Designing a minibinder for a plasmid stabilization system protein

A tryptophan sits on a strand beside a helical surface rich in leucine, and together they form the site explored here on the plasmid stabilization system protein of Owenweeksia hongkongensis. However plausible they look, all structures and binding effects below are computed rather than measured.

The target sequence: MEGYREIYWESLAQAKLNKVLLYLLENWEGKHATQFFDKLNGIVKKLARNPEIGTRIGPTQGSYSFPYSYYRVVYHFDKEKLIVTNFIDMRSSEELK

The starting binder, 82 residues long: SNEEIASILELILKVASTRIGNEFIIDLIEKALKILEKKVKLDDEIKSLIYQALDMAESNPDDWDPFKDYLKEVIEEVKKKQ

Predicted structure:
């Protein structure tokens, strides 16, 4: 009944997602981008219910990540909110933070 | 194809239904339309409907319910045409 956190995306994570979706639209059929987002959205909803299923990262409090395809969803949470802070392509040299 | 158009519009609708900022969505729509125009020949009627949807999103940044409702109708119209 209770326990659903509201889901927020920080601007960096939004920009990263936008870049991935546009790449998929440009290089694949549009339904692939839609399916990608549907699955990602489902994962984020699952994390909003039970955010501790992810992996704790970094020295900062509350930082977690969860895998999806070649990416990791980076997020913080509290009792009321799940905040997606980054969306990292693990094939890149970007550090998991 | 009309399936490709519908798929891209459905993506836009899904993203607009999340708590992603208006600027992010408008940027996505503009860039997605450029990609779509490269991939398919857009019927003038469909192109007009899509640009009208974009105008609604830009004109009403505090209330996207009309934009989303209109976009749902455009998607259905696109699916019916082929």
């Amino acid at each position: 009944m209770e326990g659903y956190r509201e889901i927020y995306w920080e601007s960096l994570a939004q920009a990263k997602l936008n870049k991935v979706l546009l790449y998929l639209l440009e290089n694949w059929e549009g339904k692939h981008a839609t399916q990608f987002f549907d699955k990602l959205n489902g994962i984020v909803k699952k994390l909003a219910r039970n955010p501790e299923i992810g992996t704790r990262i970094g020295p900062t409090q509350g930082s977690y990540s969860f895998p999806y395809s070649y990416y990791r969803v980076v997020y913080h949470f509290d009792k009321e909110k799940l905040i997606v802070t980054n969306f990292i392509d693990m094939r890149s040299s970007e550090e998991l933070k | 194809s009309n399936e490709e158009i519908a798929s891209i519009l459905e993506l836009i609708l899904k993203v607009a239904s999340t708590r992603i900022g208006n600027e992010f969505i408008i940027d996505l729509i503009e860039k997605a339309l450029k990609i779509l125009e490269k991939k398919v020949k857009l019927d003038d009627e469909i192109k007009s409907l899509i640009y009208q949807a974009l105008d609604m999103a830009e004109s009403n940044p505090d209330d996207w319910d009309p934009f989303k409702d209109y976009l749902k109708e455009v998607i259905e119209e696109v699916k019916k045409k082929q």

The binder's first helix sets L11 against target L21, L25, A33 and F37. A loop passes target W9, and the second helix runs along target N18, L22 and L25. Each variant is made from the baseline, the best design so far.

Could I20H/K39Y give the binder a tighter hold on the target? No, the predicted hold is looser. In the loop, I20 rests on target W9 and Q14, whereas histidine finds no lasting partner. On the second helix, K39 hydrogen bonds to the backbone of target L25 and W28, whereas tyrosine only grazes target E26. Either loss could be responsible.

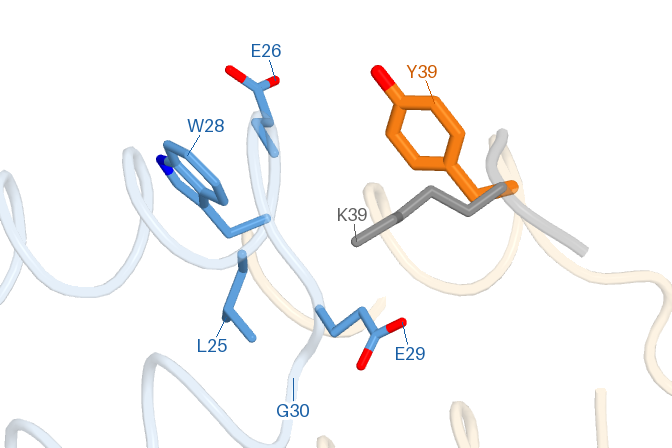
K39Y near target L25, E26 and W28, with the old side chain gray, the new one orange and target residues blue. The close-ups each come from a single predicted structure, whose polar contacts are dashed; the discussion ignores those that don't recur across predictions.

With R19H, would the binder hold on more firmly? No, it is expected to hold about as firmly as before, and the baseline stays. This loop position trades a salt bridge with target E6 for a light touch on target W9, while binder L28 gains contact with target L21. The salt bridge seems dispensable.

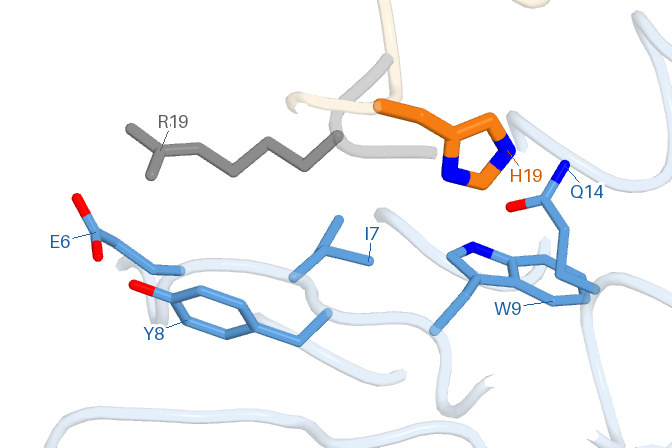
R19H beside target E6, I7, Y8 and W9.

Does the K31R/I35L variant improve binding? No, it is a predicted regression. On the second helix, arginine meets target L22 as lysine does, but leucine at 35 loses that residue while keeping target L25 and E26. Binder E4 and L11 also lose contacts. Isoleucine's branching may fit better, though the mutations are not tested separately.

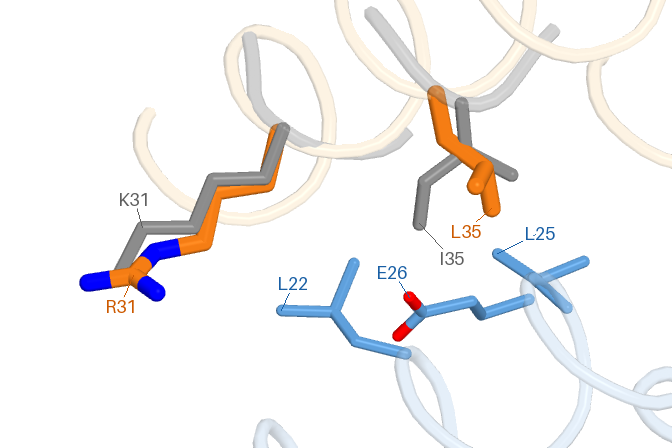
K31R and I35L facing target L22, L25 and E26.

Could L11N/A32Q tighten the hold? No, the computed hold is far looser. The variant cannot be placed reliably on the target, so its contacts are unknown. In the baseline, L11 fills a hydrophobic patch, and A32 on the second helix lies close to target L22 and L25. A polar amide plausibly suits neither place.

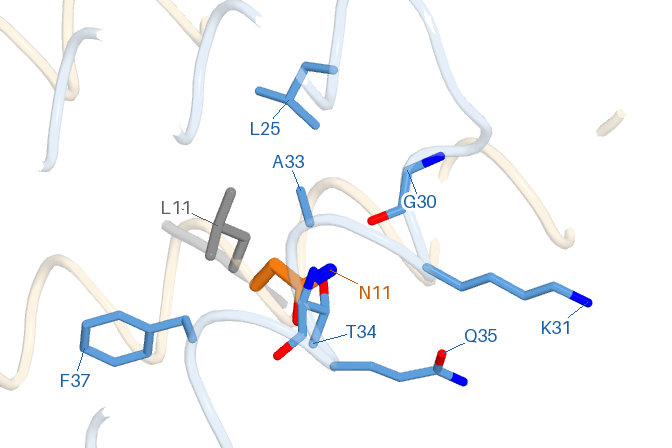
L11N, with the variant laid onto the earlier design's pose, near target L25, A33 and F37.

Would the binder grip more firmly with I35R? No, less firmly, by prediction. Arginine gives up isoleucine's contact with target L22 and hydrogen bonds to the backbone of target L25 and W28, while binder K39 loses its bond to that tryptophan. The arginine may be competing with K39 at the cost of useful nonpolar packing.

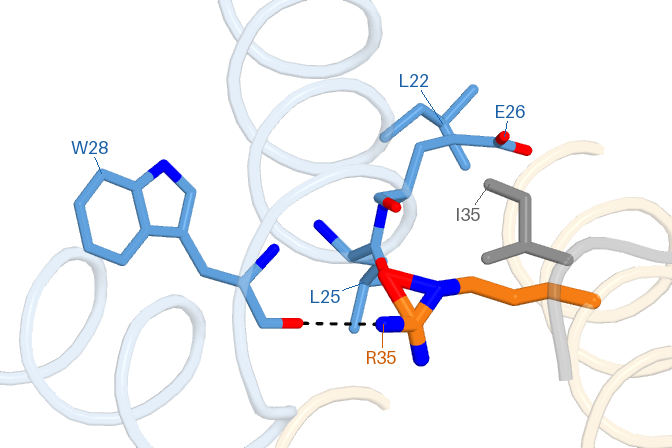
I35R among target L22, L25, E26 and W28.

Is F24E/L28F an improvement in binding? Yes, a predicted improvement, and it becomes the baseline. Both positions lie on the second helix. Phenylalanine at 28 keeps target N18 and L22 and extends to target L21, which binder L11 releases. Glutamate at 24 keeps target Q14, exchanges target A15 for S11, and bonds through its backbone to target N18. An aromatic ring probably suits the leucines better than the polar stretch, but neither mutation can take sole credit.

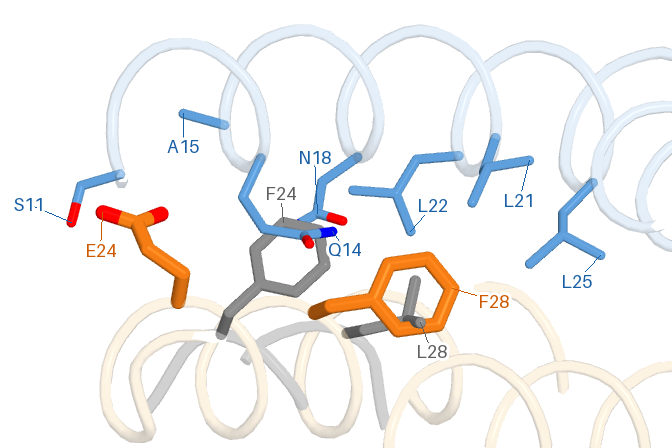
F24E and L28F along target S11, Q14, N18, L21 and L22.

Could I20V give a tighter hold? Yes, the modelled hold is tighter, and the mutation carries forward. In this baseline I20 only brushes target W9, whereas valine settles against target W9 and Q14. Binder T18 also gains contact with the tryptophan, and binder R19 forms a backbone-to-backbone hydrogen bond with it. The smaller side chain seems to let the loop approach the strand.

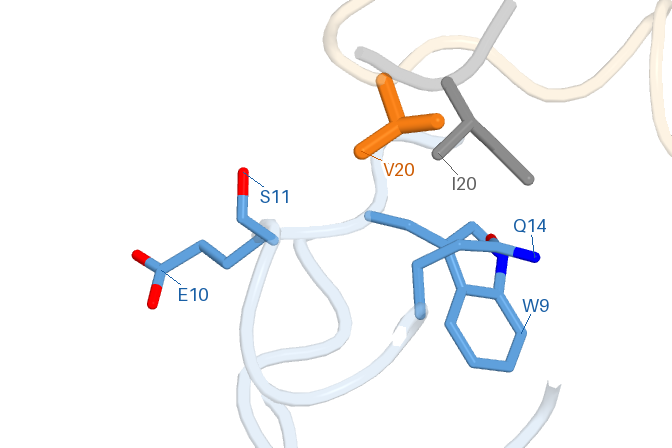
I20V next to target W9, S11 and Q14.

Given K31G/K38R, would the binder hold more firmly? No, about as firmly in the prediction, so neither is kept. On the second helix, glycine loses most of lysine's contact with target L22, while arginine at 38 turns a glancing contact with target E26 into a salt bridge. The effects may cancel, or both may be small.

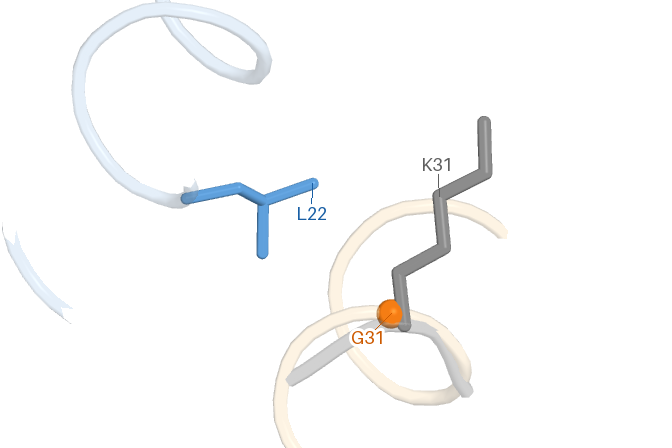
K31G opposite target L22.

Does T18L/R19H represent an improvement? Yes, predicted binding improves, and the pair joins the baseline. Where threonine meets target W9, leucine spans target W9 and F37. Histidine keeps arginine's contact with target Y8 and the backbone bond to target W9, adding hydrogen bonds to target E6 and the backbone of target I7. R19H alone is neutral in the starting design, so the gain may come from leucine or from histidine in its altered loop.

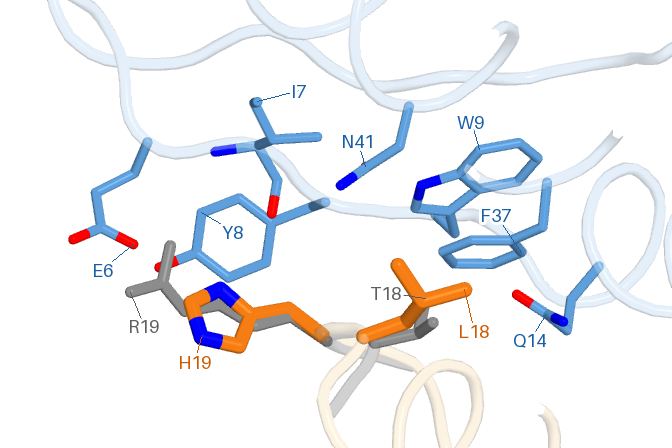
T18L and R19H with target E6, I7, Y8, W9 and F37.

Could L11K strengthen the hold? No, it is predicted to be much looser. Lysine forms a salt bridge with target D38 and touches target T34 and F37, but abandons target L21, L25 and A33. A new charge pair apparently cannot repay the loss of that hydrophobic packing.

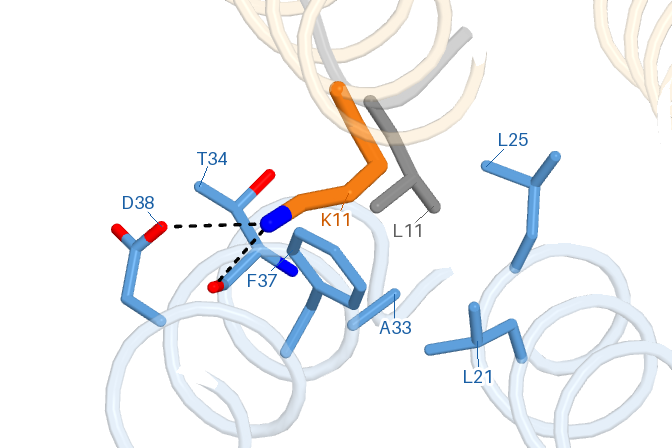
L11K amid target L21, L25, A33, F37 and D38.

With F28Q, would the grip be firmer? No, the computed grip is far less firm. Glutamine retains target N18 but loses target L21 and L22, and binder E24 loses its contacts too. This lone mutation suggests that the ring both covers the leucines and steadies the start of the second helix.

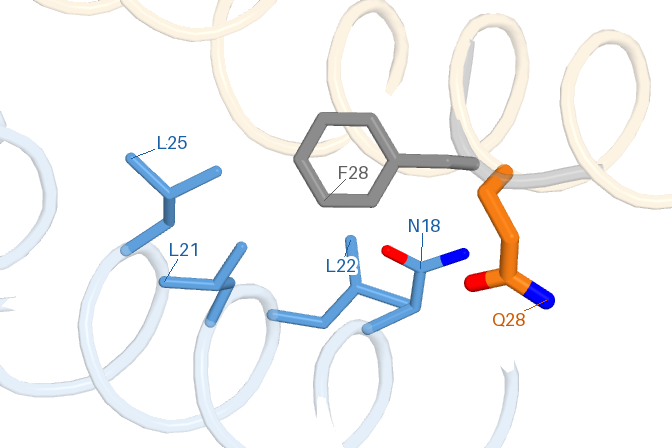
F28Q beside target N18, L21 and L22.

Is the E24N/F28L variant a step forward in binding? No, it is a large predicted regression. Asparagine adds hydrogen bonds to target S11, but leucine falls short of target L21, and binder V20 leaves target W9 and Q14. The result fits a need for bulk at 28, although the mutation at 24 may contribute.

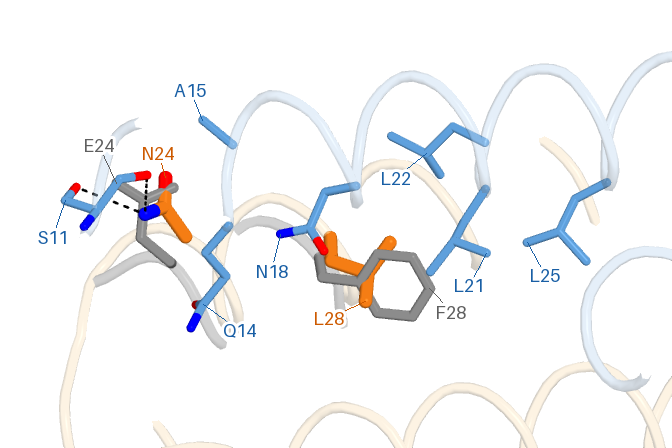
E24N and F28L along target S11, Q14, N18, L21 and L22.

Could A32L make the hold tighter? No, the modelled hold is far looser. Leucine presses on target L22 and L25, which alanine only skims, yet binder E4 loses target E29 and G30, and binder H19 loses target Y8. Extra bulk here may wedge the partners apart, even when it is hydrophobic.

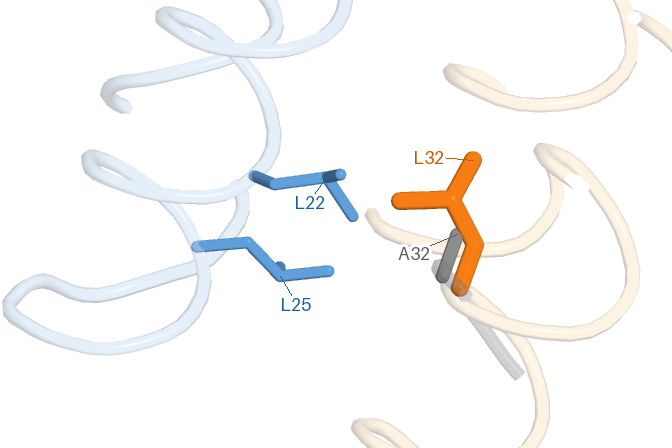
A32L facing target L22 and L25.

Would a binder carrying K38R/L49K hold more firmly? No, about as firmly by prediction, and the baseline is unchanged. Arginine again forms a salt bridge with target E26, while position 49, on the third helix, has no lasting target contact before or after. That bridge seems to add little.

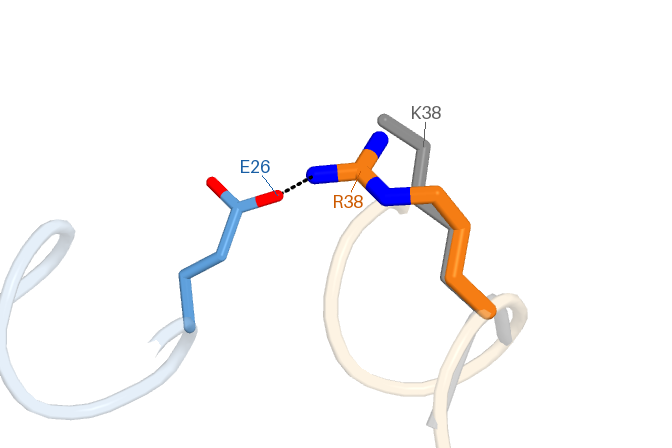
K38R near target E26.

Does E4P/H19F improve binding? No, the computed regression is large. Proline, early in the first helix, loses glutamate's contact with target E29 and its bond to the backbone of target G30. Phenylalanine lies against target W9, Q14 and L17, giving up histidine's hydrogen bonds along the strand, and binder V20 loses its packing. Either end of the interface could account for the drop.

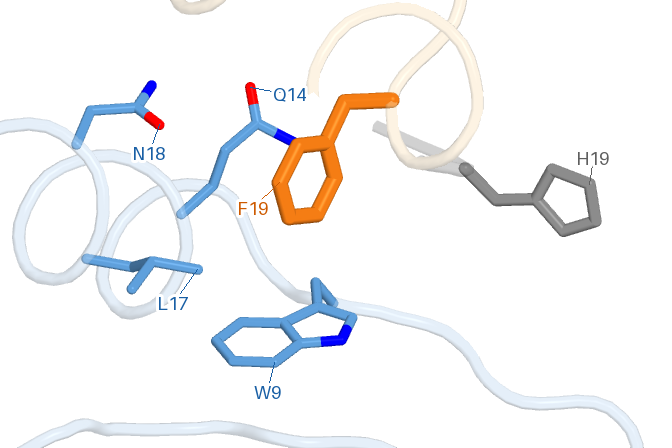
H19F, with the old binder laid onto the new pose, near target W9, Q14 and L17.

Could V20S/K31F produce a tighter hold? No, the expected hold stays similar, and the baseline stands. Serine replaces valine's packing against target W9 with hydrogen bonds to that residue's backbone and to target Q14. Phenylalanine rests on target L22 as lysine does. Position 20 appears to accept a small polar side chain.

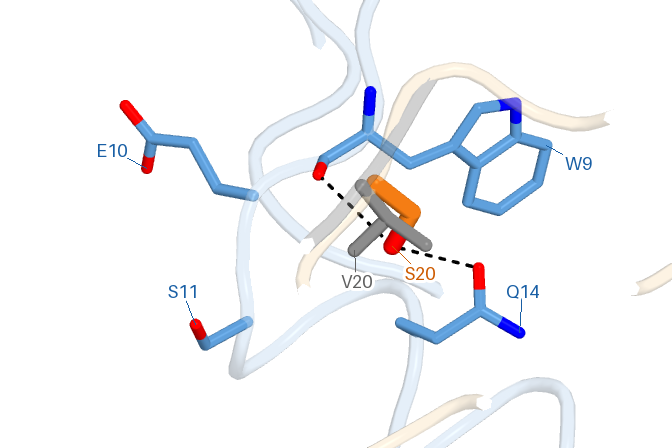
V20S beside target W9 and Q14.

With K39E, would the binder cling more firmly? No, it is predicted to cling less firmly. Lysine donates hydrogen bonds to the backbone of target L25 and W28, whereas glutamate cannot and only grazes target E26. The carbonyls at the end of this target helix probably favor a positive charge.

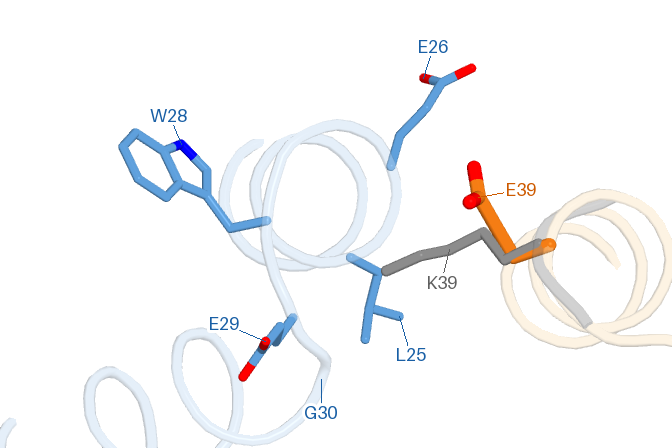
K39E near target L25, E26 and W28.

Is K14M/E24D an improvement? No, it is a modelled regression in binding. On the first helix, methionine stays against target F37 but loses target T34 and the salt bridge with target D38. Aspartate keeps glutamate's contacts and adds a hydrogen bond to target S11. Losing lysine is the likelier cause, though it is not isolated.

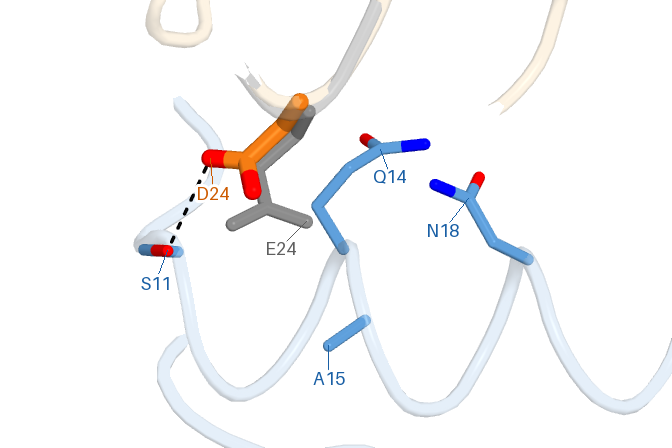
E24D with target S11, Q14 and N18.

The best design overall carries T18L/R19H/I20V/F24E/L28F. It is predicted to bind far better than the start, with a confidently modelled interface.

Its sequence: SNEEIASILELILKVASLHVGNEEIIDFIEKALKILEKKVKLDDEIKSLIYQALDMAESNPDDWDPFKDYLKEVIEEVKKKQ

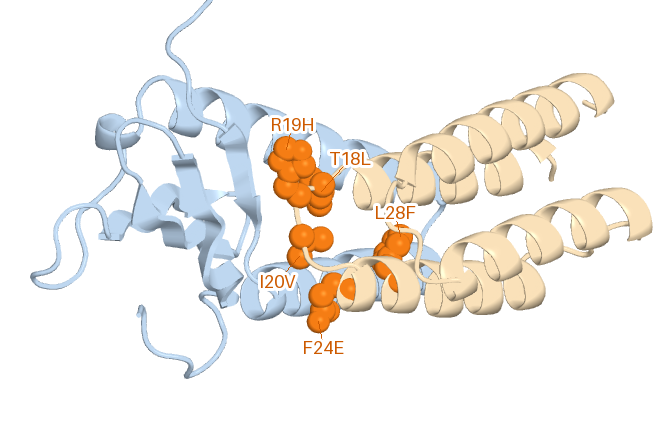
The final complex, with the target pale blue, the binder pale orange and side chains that differ from the start as orange spheres.

The predictions favor a hydrophobic center, with binder L11 on target L21, L25, A33 and F37, binder F28 reaching target L21 and L22, and binder I35 covering target L22 and L25. Alongside them, position 32 does best as a small alanine. In the loop, the favored combination is leucine at 18 across target W9 and F37, histidine at 19 bonding along the strand, and a compact residue at 20.

Around that center, the predictions favor lysine at 39 for the target's backbone and, less certainly, lysine at 14 for target D38 and glutamates at 4 and 24. Binder positions 31 and 38 look tolerant. The changes to avoid are polar side chains at 11 or 28, bulk at 32, arginine at 35 and negative charge at 39. On this target, new hydrogen bonds or salt bridges are not predicted to make up for lost packing at the center.